Scientist: The target is an acylphosphatase from Candidatus Cloacimonadota, and the binder is a nanobody of 126 residues.

The target sequence is: MPTWELYANGRVQGVGFRYYVWKIASELGIKGYVQNQWDGTVKIVAQAEEHTLQTFQQIVSQGTKYAKVKELQIYKLDSVEKYNDFEIR

The starting binder is: QVQLVESGGGLVQAGGSLRLSCAASGLTLSTYAVAWFRRAPGKEREFVAAIRGDGDTTYYADSVKGRFTISRDHAKNTVSLQMNSLRPEDTAVYYCAAKPRVTRVSIKTGKRETYWGQGTRVTVSA

Backbone model:
Amino acid sequence: MPTWELYANGRVQGVGFRYYVWKIASELGIKGYVQNQWDGTVKIVAQAEEHTLQTFQQIVSQGTKYAKVKELQIYKLDSVEKYNDFEIR
Amino acid sequence: QVQLVESGGGLVQAGGSLRLSCAASGLTLSTYAVAWFRRAPGKEREFVAAIRGDGDTTYYADSVKGRFTISRDHAKNTVSLQMNSLRPEDTAVYYCAAKPRVTRVSIKTGKRETYWGQGTRVTVSA
Repeated sequence: MPTWELYANGRVQGVGFRYYVWKIASELGIKGYVQNQWDGTVKIVAQAEEHTLQTFQQIVSQGTKYAKVKELQIYKLDSVEKYNDFEIR
Repeated sequence: QVQLVESGGGLVQAGGSLRLSCAASGLTLSTYAVAWFRRAPGKEREFVAAIRGDGDTTYYADSVKGRFTISRDHAKNTVSLQMNSLRPEDTAVYYCAAKPRVTRVSIKTGKRETYWGQGTRVTVSA
């Protein structure tokens, strides 16, 4: 199962962005988690088929009225644990 | 070979000051987000301060705001933590950490690496 580790940078902490990501992930059936980082980015671990992950990153990049995603860096992971739901951490 | 080395720790009386330094070899810190963490005996490592990317934005834990200042020296490839008005509860081993700045989109294999130093001990006596 493809797994991506995404880092969103911009106005993404303290603005409801993790809930937004959780909602999209839930709607698309994506497993993993979303977590604030000490460098001001938001880390997203997303596990799904690659075409679903492509759709996910496009929607995540759109952000919201309050959350502005300036950059989104994606790491395609080789070997990872299996996730059964999508959590806000 | 990437290496982060902290220095400047020591013993100081409450109310005193220390300046910690994190020196890097094998990477250019100006392209990294850098943070200081600390671990007191018997406690988990906690965030202290960070300076992001090119040094435009700083963050501080509430417990150190107004007392600690993080800064970057591009010429020396170092990040420093100026610690003023030290208290006994600031006693800990202080670690610097660095991870690559998030920039324009690219897809990469592997993981975003976080590098850690070995730590420097700070003891604040009453």

Where do they meet?

Colleague: At a set of target strands, including Y7, N9 and the stretch from K70 to K76, and a loop carrying W38 and D39. The binder's A33, A35, F37 and F47 gather around W38, while its third binding loop, CDR3, lies along the strands. Numbering runs sequentially along each chain, without an antibody scheme. Every structure and outcome here is computed, and none is measured.

Scientist: Call the best design so far the template, with each replacement made on it. Does T103L favour or disfavour complex formation?

Colleague: It is predicted to disfavour it, so the template stays. The threonine, in CDR3, only brushes the target's E71 and Q73. A larger, hydrophobic leucine may suit that polar edge poorly, but this design has no reliable pose, so the reason is uncertain.

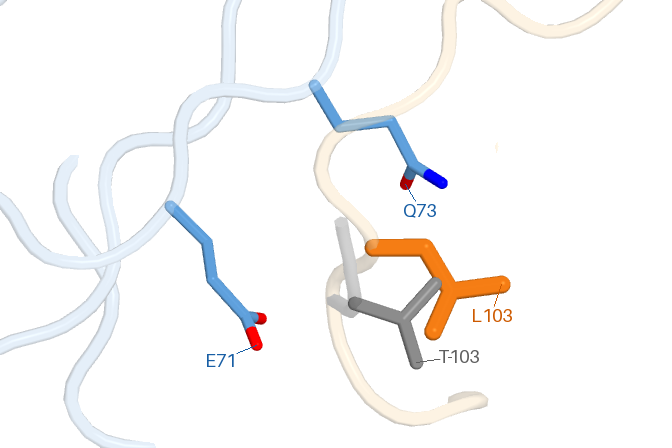
T103L beside target E71 and Q73, with the old side chain in gray, the new one in orange and target residues in blue. Throughout, dashed lines are the polar contacts of just the one model drawn; a bond that most other predictions lack is treated as absent in the text.

Scientist: Does the R104A design bind more tightly or more loosely than the template?

Colleague: Far more tightly, by prediction, and it becomes the template. Arginine at this CDR3 position grazes target E71 and Q73, and alanine grazes those and L72. The larger changes lie elsewhere: binder K99 gains a salt bridge to target D39, and binder S106 a backbone hydrogen bond to target L72. Binder V102 leaves target Y7 but bonds through its backbone to N9. Removing bulk probably lets the loop settle against the strands.

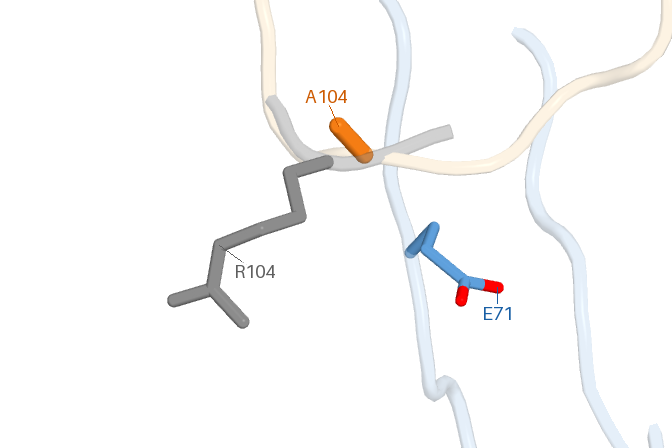
R104A beside target E71.

Scientist: Say S106T goes into the binder. Gain, loss or no real change?

Colleague: A predicted loss, so serine stays. In CDR3, it pairs its backbone with target L72 and I74 and hydrogen bonds to Q73. Threonine keeps only faint contact with Q73 and I74. Both have a hydroxyl, so the extra methyl group may be what disturbs this close pairing.

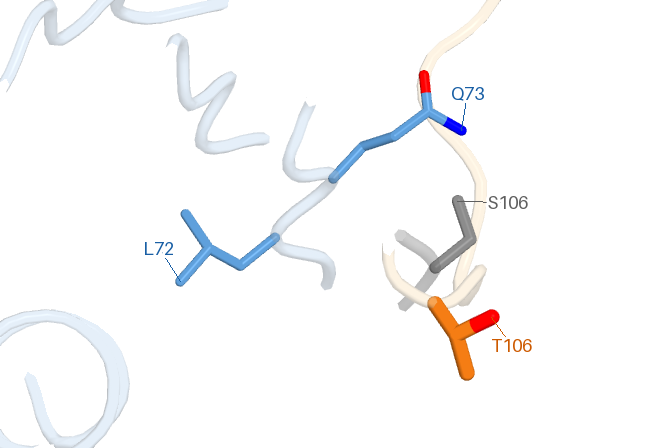
S106T beside target L72 and Q73.

Scientist: Should G53W be avoided?

Colleague: No, it boosts predicted binding and is carried forward. Glycine at this CDR2 position makes no lasting contact, whereas tryptophan rests against target D39. Binder A50 now meets target W38, binder Y59 meets target G40, and binder R52 trades its packing on G40 for a hydrogen bond to N9. The new K99 salt bridge and V102 backbone bond disappear, but wider coverage of the target loop seems to outweigh that.

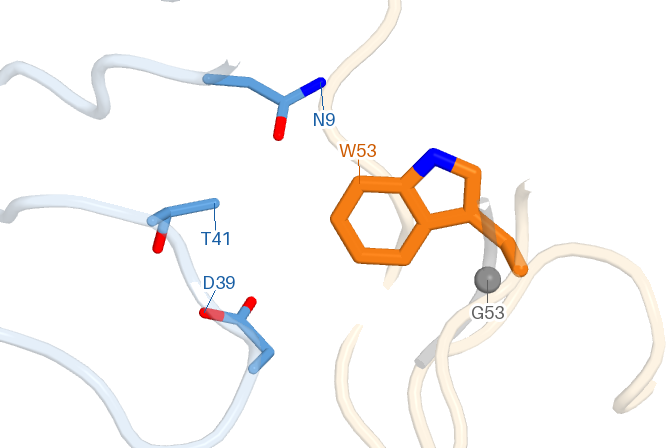
G53W with target N9, D39 and T41.

Scientist: How should A104I rank against the template?

Colleague: Far below it in predicted binding, so alanine stays. Alanine lightly touches target E71 and L72, while isoleucine presses against E71. More contact is no advantage here. With arginine and isoleucine both far behind alanine, the likely lesson is that this part of CDR3 needs a small residue.

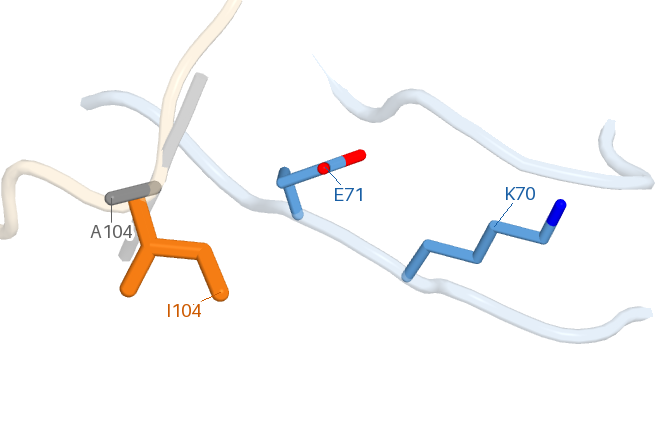
A104I beside target K70 and E71.

Scientist: Claim: the R112Y design and the template bind about equally. True or false?

Colleague: False; it is predicted to bind far worse and is dropped. This CDR3 arginine lies against target Y7 and Y75 and forms a salt bridge with D39. Tyrosine keeps both aromatic neighbours but has no positive charge for the aspartate, which points to the lost salt bridge as the cause.

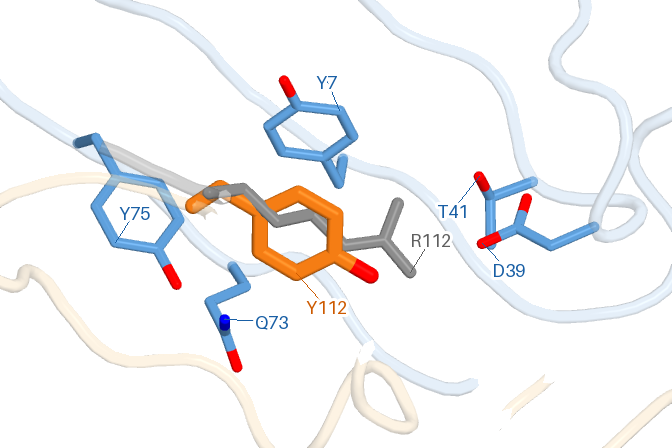
R112Y with target Y7, D39 and Y75.

Scientist: Is complex formation favoured or disfavoured by R52H?

Colleague: Strongly disfavoured in the predictions, so arginine stays. From CDR2, it hydrogen bonds to target N9 and the backbone of D39. Histidine makes the same bonds, so the contacts do not explain the drop. Its shorter reach or usual lack of charge might matter.

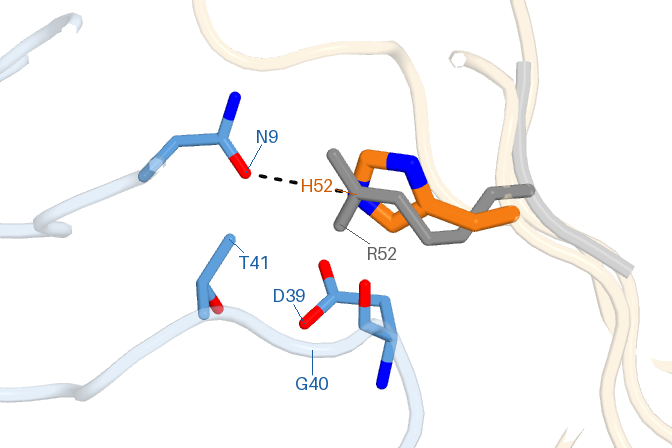
R52H with target N9, D39, G40 and T41.

Scientist: Does R112F make binding tighter or looser?

Colleague: Much looser, as modelled, and the template is unchanged. Phenylalanine sits against target Y7 and Y75 as arginine does, but cannot form the salt bridge to D39. New contacts from binder W53 to target N9 and binder V105 to target L72 do not compensate. Two aromatic residues now fall short alike, suggesting that packing alone is insufficient here.

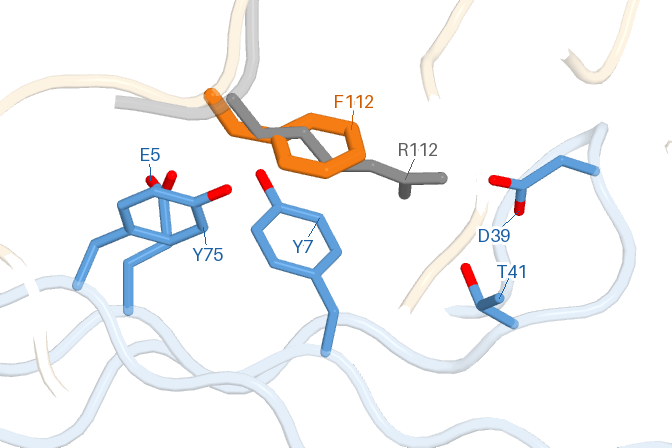
R112F with target E5, Y7, D39, T41 and Y75.

Scientist: Suppose the binder carries R52E. Gain, loss or no real change?

Colleague: A large predicted loss, so it is set aside. Glutamate reverses the charge of a residue that bonds to target N9 and the D39 backbone. Repulsion from D39 is plausible, but the design cannot be placed on the target with confidence, so its contacts are unknown.

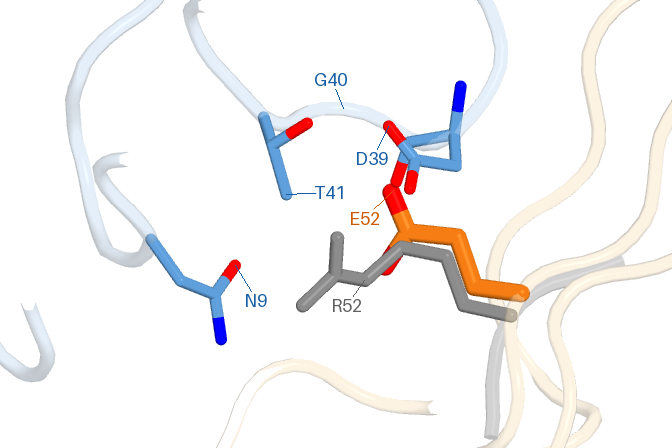
R52E with target N9, D39, G40 and T41.

Scientist: Is K99S a replacement to avoid?

Colleague: Yes, predicted binding drops, and lysine stays. This CDR3 lysine stretches along target W38 and D39 and hydrogen bonds to Q37. Serine retains only the W38 contact, and is probably too short to reach the others.

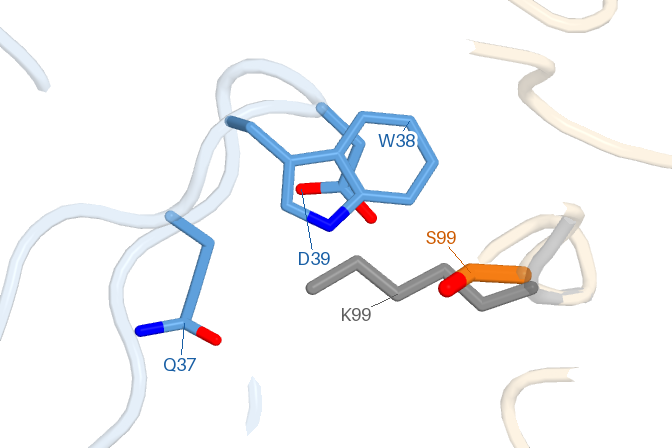
K99S with target Q37, W38 and D39.

Scientist: Where does T114L rank against the template?

Colleague: Level with it in computed binding, so it is not adopted. The threonine, late in CDR3, has no persistent target contact, and leucine only skims target W38. So glancing a touch presumably buries too little hydrophobic surface to help.

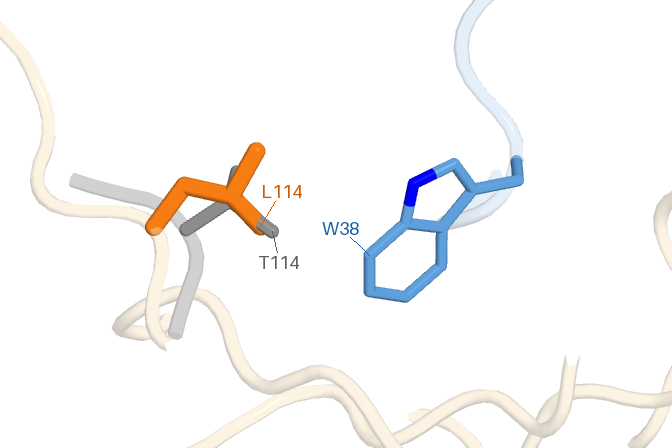
T114L beside target W38.

Scientist: True or false: the V105T design binds about as well as the template?

Colleague: False; it is predicted to bind better and becomes the template. Valine at this CDR3 position has no stable contact with the target. Threonine has nearly the same shape, but swaps a methyl for a hydroxyl, and it hydrogen bonds to the backbone of target L72. Binder V102 also regains its backbone bond to target N9. The polar group seems to anchor the loop without adding bulk.

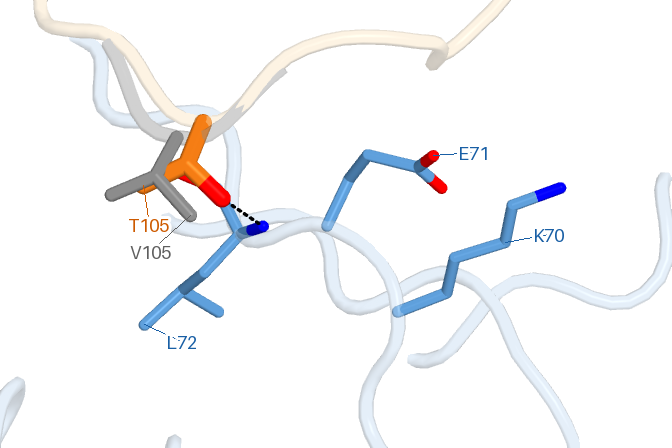
V105T with target K70, E71 and L72.

Scientist: Does K99N favour or disfavour the complex?

Colleague: It disfavours it in the predictions, and lysine is kept. Asparagine still lies against target W38 and D39, but hydrogen bonds to D39 instead of Q37. Binder R52 loses its bonds to target N9 and D39, and binder A50 loses target W38, although R52 and W53 pick up packing on target G40 and T41, respectively. As with serine, failure to reach Q37 may be part of the cost.

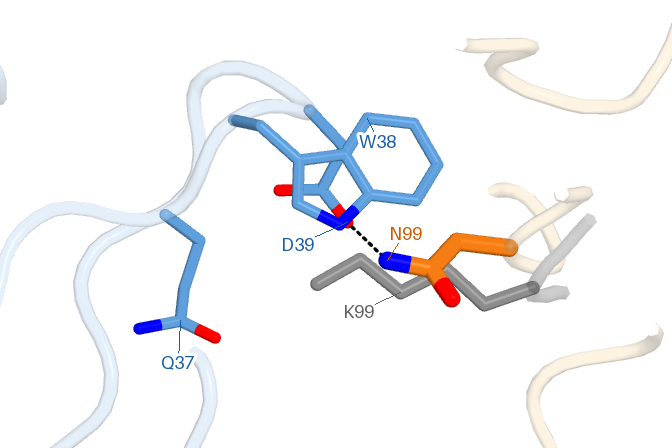
K99N with target Q37, W38 and D39.

Scientist: Is binding tighter or looser with V34K?

Colleague: Neither; it is expected to be about the same, and valine stays. Either residue at this CDR1 position makes only marginal contact with target W38. Its binder neighbours A33 and A35 both face that tryptophan, so the side chain between them probably points away.

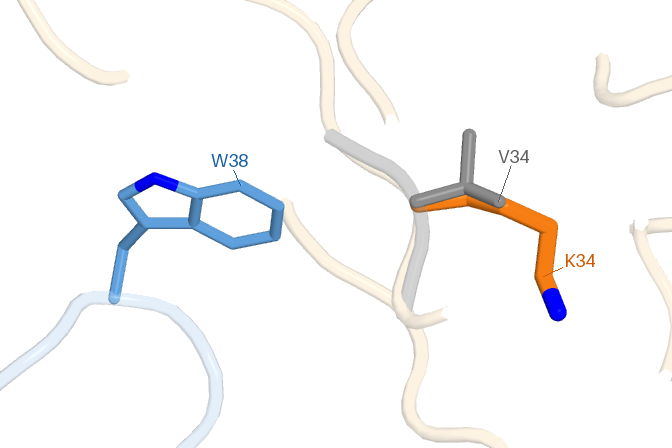
V34K beside target W38.

Scientist: Say R52Y is introduced. Gain, loss or little change?

Colleague: A large loss in predicted binding, so the template holds. Arginine's bonds to target N9 and the D39 backbone give way to tyrosine's bonds to the backbones of W38 and G40, with packing against D39 and G40. Meanwhile binder A33 and A50 lose target W38, and binder Y59 loses target G40. The ring may fit at its neighbours' expense, though the histidine and glutamate results suggest a broader need for arginine's length and charge.

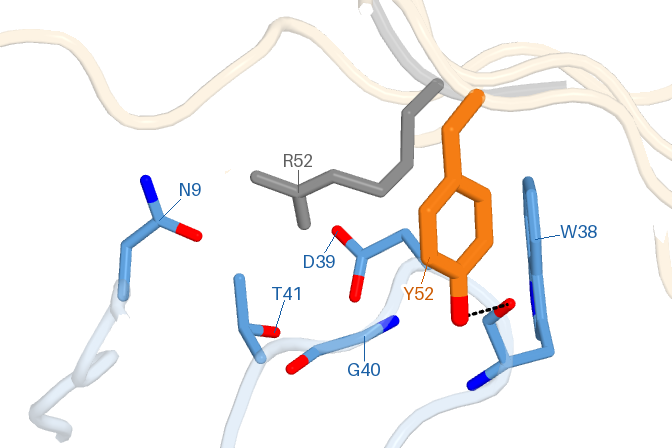
R52Y with target N9, W38, D39, G40 and T41.

Scientist: Should K99R be avoided?

Colleague: Not necessarily; it is predicted to be neutral, and the template keeps lysine. Arginine gives up the packing against target D39 but preserves the W38 contact and the hydrogen bond to Q37. Serine and asparagine both lose that bond, so a long, positive side chain that reaches Q37 appears to be what counts.

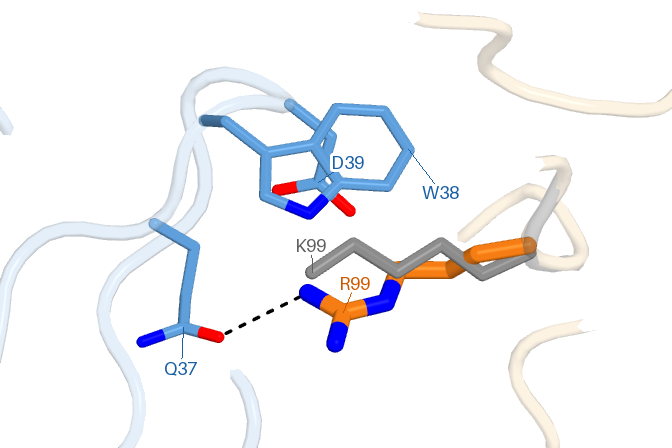
K99R with target Q37, W38 and D39.

Scientist: How does the K111S design rank?

Colleague: Level with the template in predicted binding, and it is not carried forward. This CDR3 lysine only brushes target E5 and Y75, and serine brushes those and L77. Despite the nearby glutamate, the lysine forms no salt bridge, which may be why its charge is dispensable.

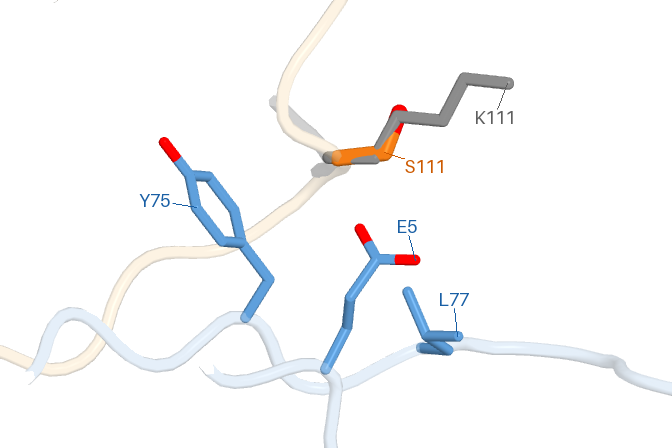
K111S with target E5, Y75 and L77.

Scientist: Claim: T109Q leaves binding about where it is. True or false?

Colleague: True, by prediction, so threonine stays. From CDR3 it lightly touches target Y75. The longer glutamine rests against target K76, and binder G110 gains a backbone hydrogen bond with that same residue. The contacts do not explain why these additions bring no benefit.

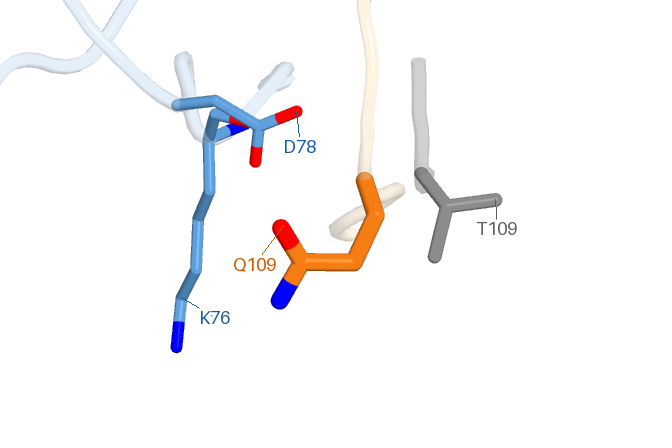
T109Q beside target K76 and D78.

Scientist: Is complex formation favoured or disfavoured by T103S?

Colleague: Neither; it is essentially unaffected in the predictions, and the template stands. Threonine and serine both just graze target E71. Given the poorer result with leucine, a small polar residue seems to suit this CDR3 position, with or without the methyl group.

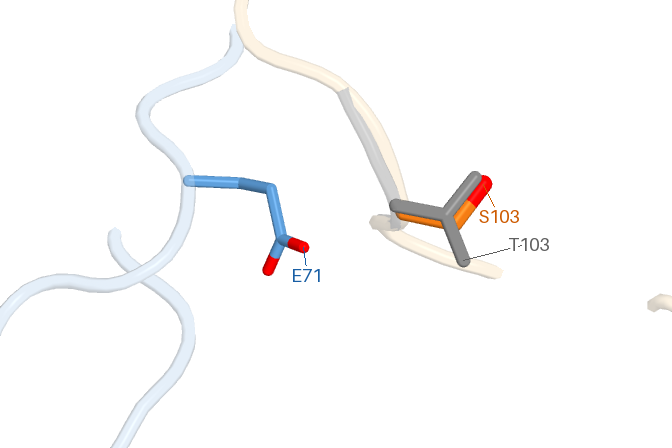
T103S beside target E71.

Scientist: Which design is best overall?

Colleague: The one carrying R104A, G53W and V105T. It is predicted to bind far better than the start, and its interface is modelled with confidence.

Its sequence is: QVQLVESGGGLVQAGGSLRLSCAASGLTLSTYAVAWFRRAPGKEREFVAAIRWDGDTTYYADSVKGRFTISRDHAKNTVSLQMNSLRPEDTAVYYCAAKPRVTATSIKTGKRETYWGQGTRVTVSA

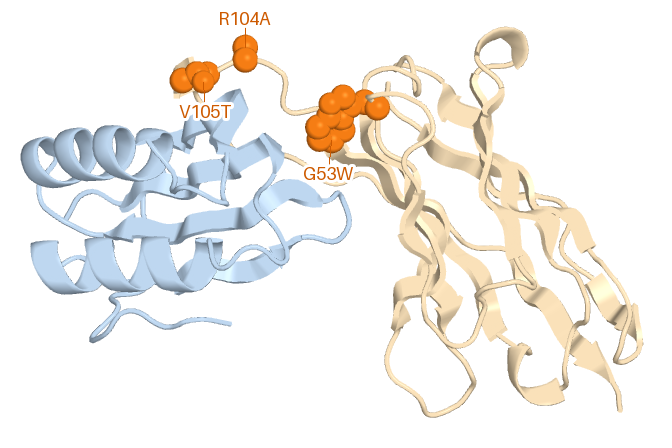
The whole final complex, with the target in pale blue, the binder in pale orange and the side chains that differ from the start as orange spheres.

Scientist: What does this target want from a binder?

Colleague: At its loop, the predictions favour a hydrophobic pocket for target W38, built from the binder's small A33, A35 and A50 and aromatic F37 and F47. The rings of binder W53 and Y59 extend that cover over target D39 and G40. They also favour long, positive binder side chains: arginine at 52 for target N9 and the D39 backbone, lysine or arginine at 99 for Q37, and arginine at 112 to pair with D39 while lying against Y7 and Y75.

Along the strands, they favour a close-fitting CDR3, with a small alanine at 104, threonine at 105 to bond to the backbone of target L72, and serine at 106 for backbone pairing with L72 and I74. Binder V102, I107 and K108 supply packing on either side, while positions 34, 109, 111 and 114 tolerate the replacements tried. The predictions argue against bulk at binder 103 or 104, branching at 106, short side chains at 99, and giving up arginine at 52 or 112, even for a residue that keeps much of its contact.